# Nanobody edits against a Herbaspirillum response regulatory domain-containing protein

Target sequence: MVQSQQLPRILIIDADLDAIETARFALWRSHLSCRIEWFDDAELANASLLTQALCQLRDQPTLILLDPRNFRGTEGYELLRTLCVYPQLAQIPLVLFTASPISSDFAAEQDNRIWYAAKPARPADYMELVTRCVQQRLKQPEMH

Starting nanobody, numbered sequentially like the target: EVQLVESGGGLVQAGGSLRLSCVASGIILLFGAVAWYRQPPGNERDWVATITNSKTNYADSVKGRFTVSRDNAKNTLYLQMNSLEPEDTATYYCWDLIFDIWGQGTLVTVSS

The two are predicted to dock like this:
């Protein structure tokens, strides 16, 4: 127990179950050494992340893939607020999916913590984006 | 209800200054990606500036004259417009890029 290592945790938060499954499949086929967890409910994700951090129940996720759209009311916004204002969570790297494509004026910009991306419409393109984001954060070569 | 409300527009002479505000209710602008756009009379909307968590970017036509800032305590984004020209006459909108929410706009008229 003391010498065991936890695999990096990749957390997917998305109201769209098809998008979750696409991302999970992309990571499974990439053979990256990571644990994949997900929520399709932003309120549950918010509560779980806060409880785990405040009660020190688990290590923080290595990366969160968040699409905050399409949740009920303001729940996606409240989750984003939690991830940005609570010190225990504010350092977790975040891929934040946006409603519109990033224009060329904006395409090369990247926050040191938050990566803004438009979610590709084609599942194959989305799988490639997910794999690239996770591989870069884990600094692992993609394996086939 | 989620809303963005712009204010601070008005009539100003060329060379003057205005500060526009974008206030959000039901959402938090300051932790996402927000842009200012403007629509000159009878024309399409033009991009003016974008602010993300820690970076800003400006259209070439406004660089050096316009500055975006934010006030976290008030959930407010500002557009400071200096050295205004008649070509800056437009309705100015703020836009939440993450959720695709537009404000109703505030009119700026710059007279020669």
């Amino acid at each position: 127990m003391v010498q065991s290592q936890q695999l990096p945790r990749i957390l997917i938060i998305d109201a769209d179950l098809d998008a979750i499954e696409t991302a999970r499949f992309a990571l499974w086929r990439s053979h990256l050494s990571c644990r994949i967890e997900w929520f399709d409910d932003a309120e549950l994700a918010n509560a779980s992340l806060l409880t785990q951090a405040l009660c020190q129940l688990r290590d923080q996720p290595t990366l969160i893939l968040l699409d905050p759209r399409n949740f009920r009311g303001t729940e996606g916004y409240e989750l984003l607020r939690t991830l940005c204002v609570y010190p225990q969570l504010a350092q977790i790297p975040l891929v934040l999916f946006t409603a519109s494509p990033i224009s060329s004026d904006f395409a090369a910009e990247q926050d040191n913590r938050i990566w803004y991306a438009a979610k590709p419409a084609r599942p194959a393109d989305y799988m490639e984006l997910v794999t690239r984001c996770v591989q870069q954060r884990l600094k692992q070569p993609e394996m086939h | 209800e989620v809303q963005l409300v712009e204010s601070g527009g008005g009539l100003v002479q060329a060379g003057g200054s205005l500060r526009l505000s974008c206030v959000a209710s039901g959402i938090i602008l300051l932790f996402g990606a927000v842009a200012w756009y403007r629509q000159p009379p009878g024309n399409e909307r033009d991009w003016v500036a974008t602010i993300t968590n820690s970076k800003t970017n400006y259209a070439d036509s406004v660089k050096g004259r316009f500055t975006v800032s934010r006030d976290n305590a008030k959930n407010t984004l500002y557009l400071q417009m200096n050295s205004l020209e008649p070509e800056d006459t437009a309705t100015y909108y703020c836009w939440d890029l993450i959720f695709d929410i537009w404000g109703q706009g505030t009119l700026v008229t710059v007279s020669s």

All structures and binding effects described here were predicted by computation, and none was measured.

## T52I + F99I

T52I + F99I was strongly disfavored by the calculation relative to the starting design. In that design, CDR2 residue T52 lay against target F106 and Y116, and CDR3 residue F99 against target P68, R69 and Y77. The candidate had no reliable pose from which to read new contacts.

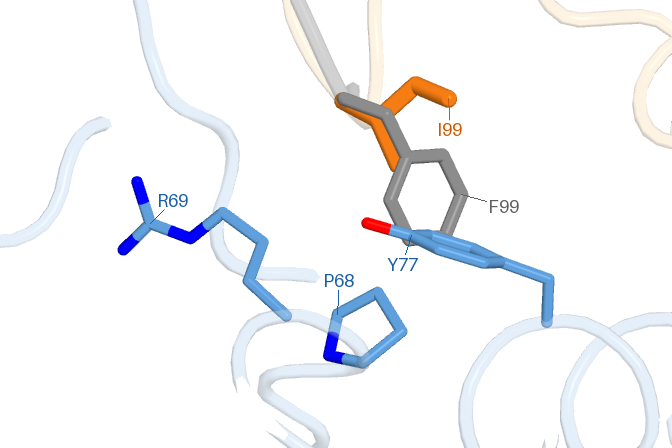
F99I near target P68, R69 and Y77, with the old side chain gray, the new one orange and target residues blue. The close-ups each come from a single predicted structure, whose polar contacts are dashed; a bond that most other predictions lack is treated as absent in the text.

## I28P

The calculation was essentially indifferent to I28P in CDR1. Proline kept isoleucine's contact with target Y77 but not with R81, and binder I98 lost its backbone hydrogen bond to target A99. Neither loss evidently mattered much here, and the starting design remained the running best.

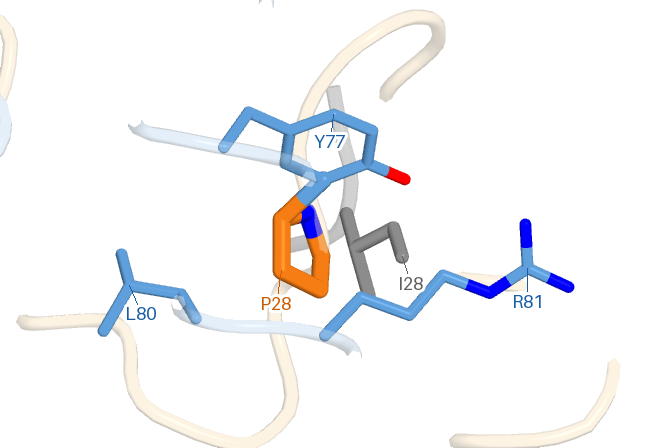
I28P with target Y77, L80 and R81.

## I27Y + K55R

I27Y + K55R scored about level with the running best and was not kept. Tyrosine contacted target Y77 as isoleucine had, while arginine in CDR2 lay against target E109, which lysine had only grazed. Binder L30 gained target R81, but the bond from binder I98 to target A99 was lost.

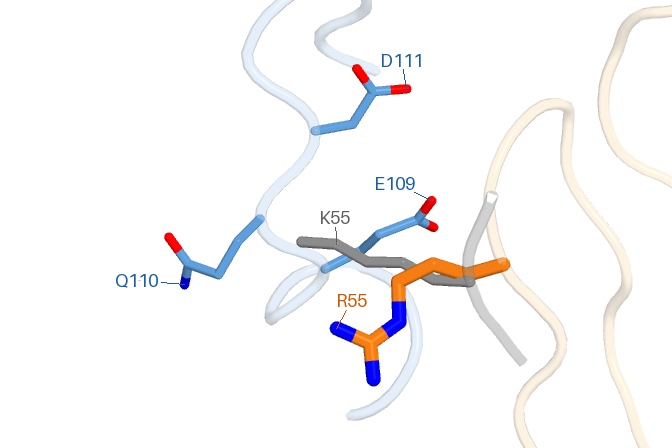
K55R with target E109, Q110 and D111.

## N53Y

N53Y in CDR2 made no appreciable difference and was set aside. The backbone hydrogen bond to target Y116 persisted, as it need not depend on the side chain. Tyrosine added contacts with target D111 and I114 without predicted benefit.

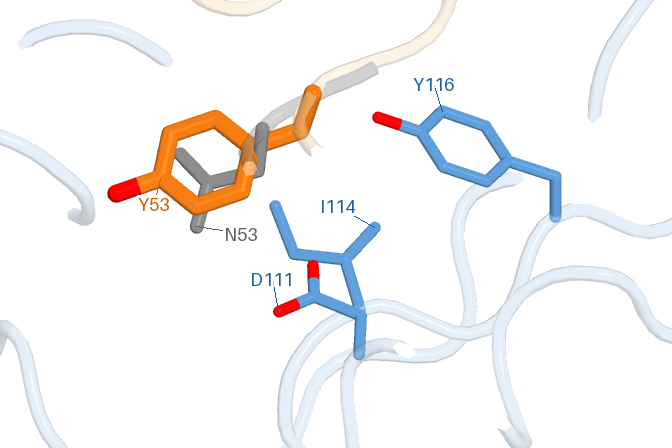
N53Y with target D111, I114 and Y116.

## I28T + D100L

The calculation strongly disfavored I28T + D100L, and no dependable pose emerged. Binder I28 had contacted target Y77 and R81, and binder D100 had rested on target A99. One edit made CDR1 more polar and the other removed a CDR3 charge, but their effects could not be separated.

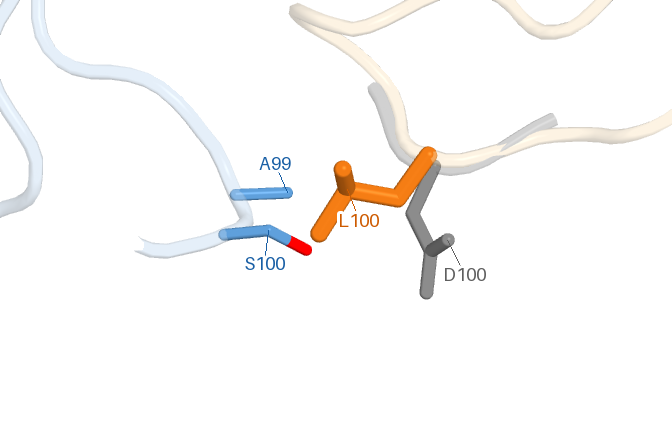
D100L, laid onto the earlier design's pose, with target A99 and S100.

## G26L + L97T

G26L + L97T was neither favored nor disfavored, leaving the running best unchanged. Leucine in CDR1 reached target Y77, where glycine had made no consistent contact. Threonine in CDR3 preserved the backbone hydrogen bond to target A99.

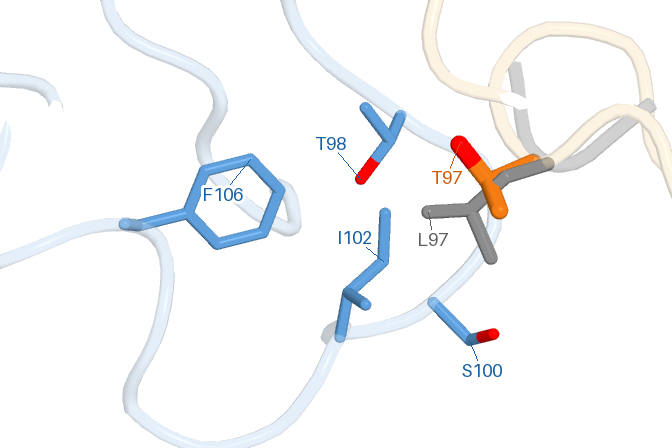
L97T with target T98, S100, I102 and F106.

## G32N

G32N in CDR1 was favored by the calculation and became the running best. Glycine had only brushed target Y116, whereas asparagine formed a backbone hydrogen bond to it. Binder I98 also gained contact with target Y116, and binder I101 with target Y77. Replacing a flexible glycine may have steadied the neighboring loops.

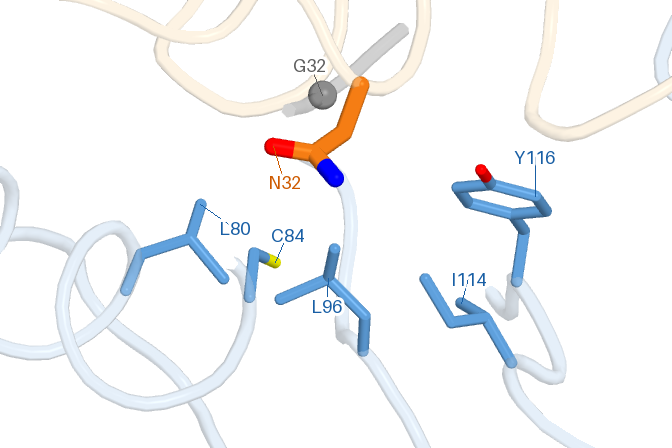
G32N with target L80, C84, L96, I114 and Y116.

## T52I + N57K

The calculation favored T52I + N57K, and both CDR2 edits were carried forward. Isoleucine kept threonine's contacts with target F106 and Y116 and added I102, consistent with a nonpolar side chain suiting this hydrophobic patch. Lysine lay against target D105 and F106, offering a positive charge near an aspartate that asparagine had scarcely reached. Binder N53 gained a hydrogen bond to target Y116 and lost one to D111.

Neither edit could be credited alone. The tolerance of isoleucine here nevertheless pointed to F99I as the likelier liability in the first candidate.

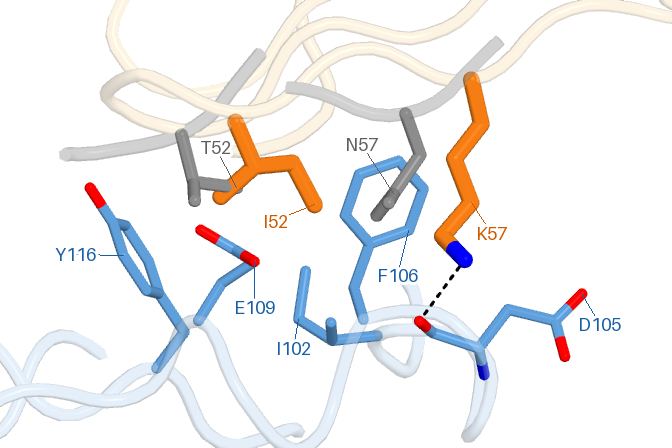
T52I + N57K with target I102, D105, F106, E109 and Y116.

## T50V + L97T

Compared with the new running best, T50V + L97T was disfavored. Valine in CDR2 added target I102 to the existing F106 contact, and T97 kept its backbone bond to target A99 while hydrogen bonding to S103. However, binder I52 shifted from target I102 to S103, and binder L30 lost target V85. The new contacts may have come at the expense of better ones.

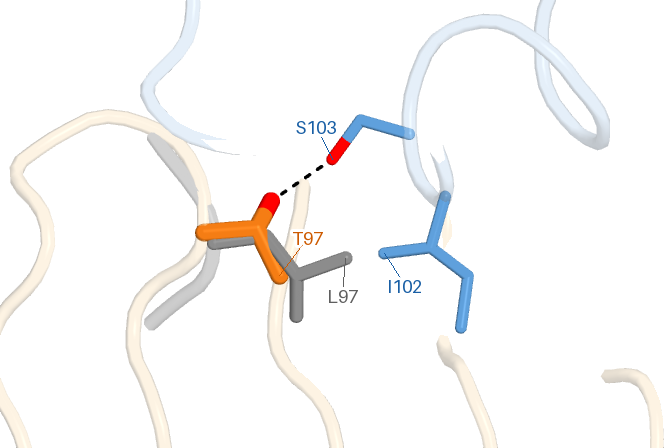
L97T with target I102 and S103.

## I27P + K57T

I27P + K57T was heavily disfavored. Isoleucine had packed against target T74 and Y77, whereas proline only skimmed Y77, E78 and R81. Threonine held neither of lysine's contacts with target D105 and F106. Binder I28 gained target Y77, but binder I101 lost it, and binder L30 left target C84 and V85. Both edited loops thus appeared to loosen.

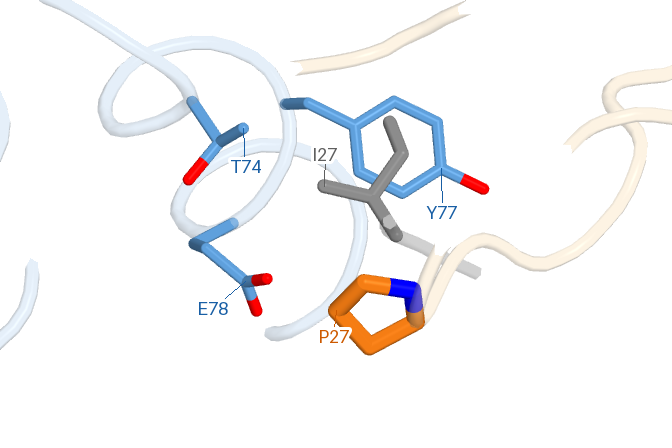
I27P with target T74, Y77 and E78.

## T50R

The calculation disfavored T50R. Arginine exchanged threonine's packing on target F106 for a salt bridge with E109. Binder I52 gained target E109 and binder N53 bonded to target D111, but contacts were lost between binder I52 and target I102, binder K57 and target F106, and the backbones of binder I98 and target A99. The charge pair apparently did not repay this disruption.

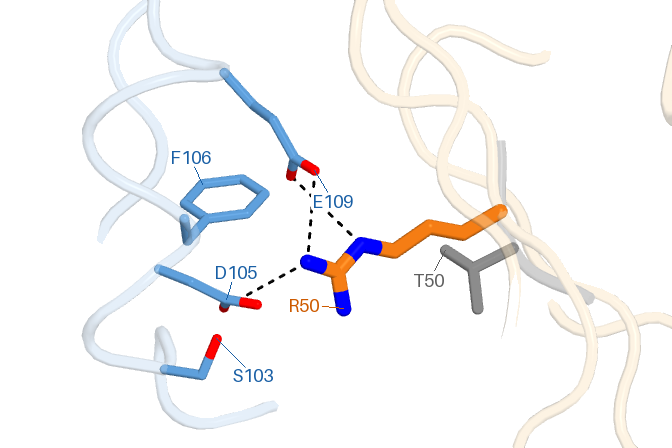
T50R with target S103, D105, F106 and E109.

## N53I + F99S

N53I + F99S was strongly disfavored and yielded no trustworthy pose. Binder N53 had packed against and hydrogen bonded to target Y116, while binder F99 had contacted target P68, G76, Y77 and L80. A small, polar serine could hardly fill the ring's space, making it a plausible, though not isolated, cause.

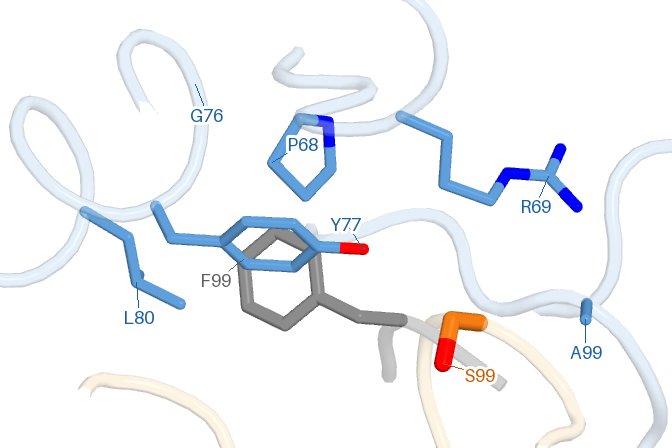
F99S with target P68, R69, G76, Y77, L80 and A99.

## N32L + N53G

N32L + N53G was favored and replaced the running best. N32 had by then only marginal contact with target C84 and Y116, whereas leucine packed against target L80, a good nonpolar match. Glycine gave up N53's hydrogen bond and most of its contact with target Y116, so these seemed dispensable. Binder L97 gained a backbone hydrogen bond to target S100, though each edit's share of the improvement was unresolved.

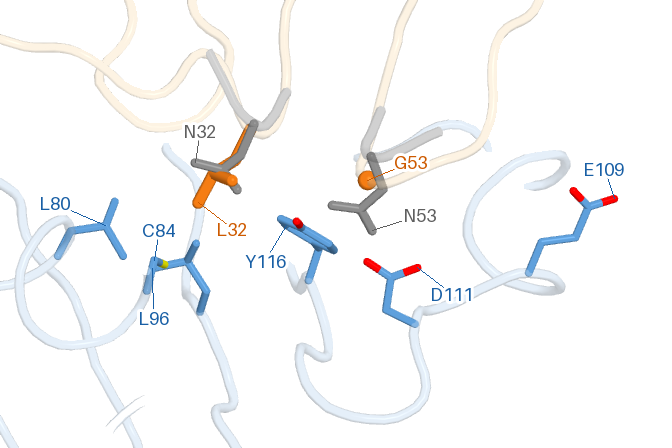
N32L + N53G with target L80, C84, L96, E109, D111 and Y116.

## A33S

The calculation strongly disfavored A33S in CDR1. Serine contacted target Y116 as alanine had, but the backbone bond from binder L97 to target S100 disappeared. A hydroxyl may be costly to bury here, although the contacts did not fully explain so large an effect.

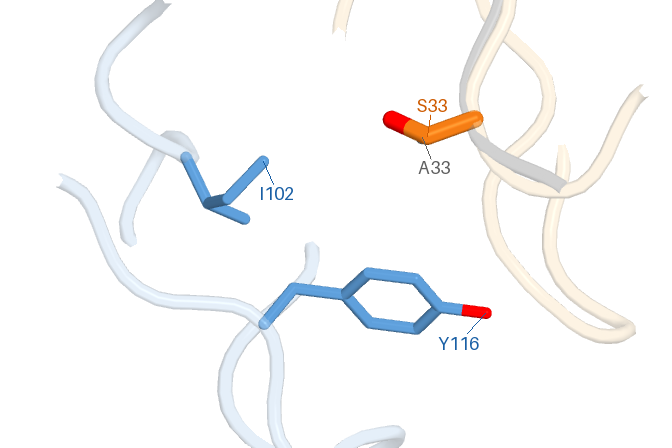
A33S with target I102 and Y116.

## T56W + K57N

T56W + K57N in CDR2 was disfavored. Despite its size, tryptophan remained as peripheral to target F106 as threonine had been. Asparagine hydrogen bonded to target D105 and kept the F106 contact, but lacked lysine's charge. This fitted a preference for lysine at binder position 57 without establishing one.

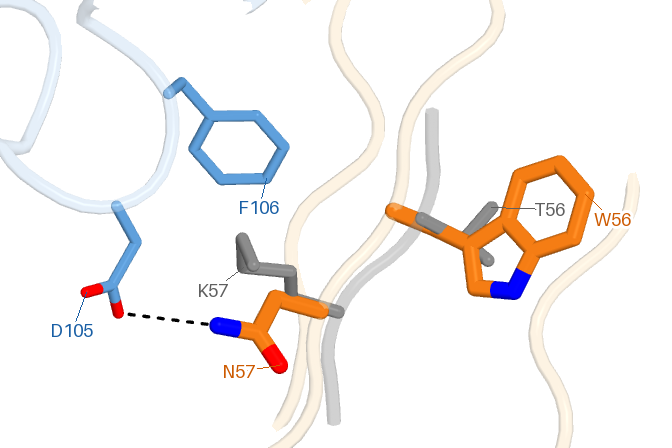
T56W + K57N with target D105 and F106.

## L30F + L32I

The calculation also disfavored L30F + L32I in CDR1. Phenylalanine extended leucine's contact with target C84 to R81 and V85, and isoleucine added target C84 and Y116 to L80. Binder I98, however, lost target P68. The bulkier ring or altered branching may have displaced CDR3, but the contacts gave no clear explanation.

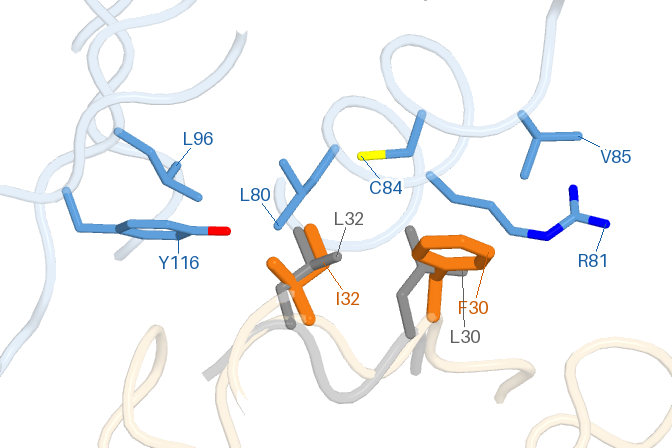
L30F + L32I with target L80, R81, C84, V85, L96 and Y116.

## I28L + F99L

I28L + F99L was disfavored by a wide margin. L28 stayed on target R81 and added a backbone hydrogen bond, but L99 retained only target Y77, losing P68, R69 and L80. Binder L30 bonded to target Y77 and binder I98 reached target L80, while binder V2 lost target Y77. The backbone bonds from binder L97 to target S100 and binder I98 to target A99 were also lost, suggesting that the aromatic ring had helped seat CDR3.

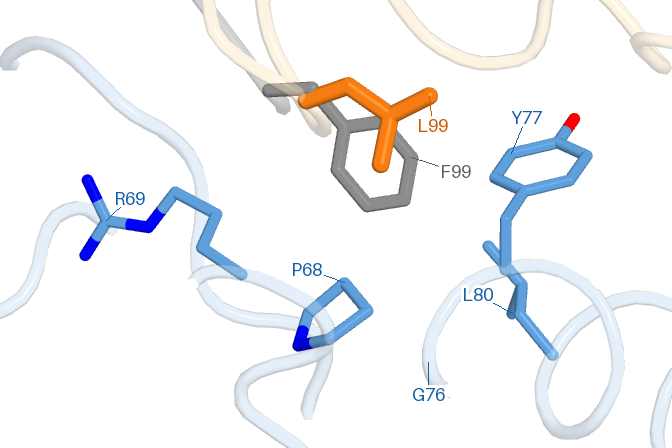
F99L with target P68, R69, G76, Y77 and L80.

## L32I + L97G

L32I + L97G was strongly disfavored, with no credible pose. Binder L32 had contacted target L80, while binder L97 had packed against target S100 and paired with the backbone of A99 and S100. Glycine could still form such bonds, but its flexibility may have destabilized the pairing, and L32I may also have contributed.

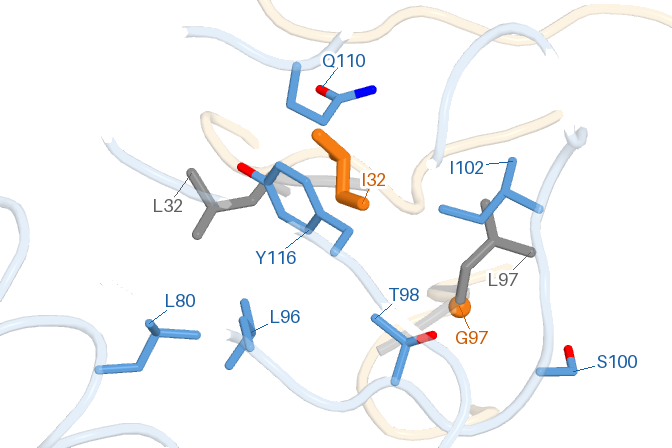
L32I + L97G with target L80, L96, T98, S100, I102, Q110 and Y116.

## Final design and target preferences

The overall best design carried G32L (by way of G32N), T52I, N53G and N57K. The calculation strongly favored it over the start, and its predicted interface was of moderate confidence.

Final sequence: EVQLVESGGGLVQAGGSLRLSCVASGIILLFLAVAWYRQPPGNERDWVATIIGSKTKYADSVKGRFTVSRDNAKNTLYLQMNSLEPEDTATYYCWDLIFDIWGQGTLVTVSS

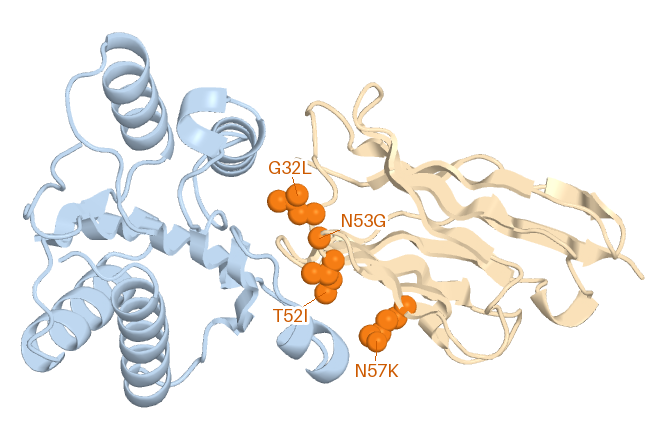
The final complex, with the target pale blue, the binder pale orange and side chains differing from the start as orange spheres.

The predictions favored a largely hydrophobic interface around CDR3, with binder L97 and I98 pairing with the target backbone at A99 and S100, and aromatic binder F99 covering target P68, R69, Y77 and L80. In CDR1 they favored nonpolar residues: I27 against target T74 and Y77, L30 against C84, L32 against L80, and the small A33 against Y116. In CDR2 the preferred design placed T50 on target F106 and aliphatic I52 across I102, F106 and Y116. Positive charge flanked this patch, with binder K57 beside target D105 and binder K55 forming a salt bridge with target E109.

The clearest edits to avoid were A33S and T50R, each disfavored on its own. Every candidate that replaced binder F99 was strongly disfavored, as were those containing I27P, L97G or D100L, although all carried a second edit. Additional contacts alone did not reliably improve predicted binding, particularly when existing packing was displaced.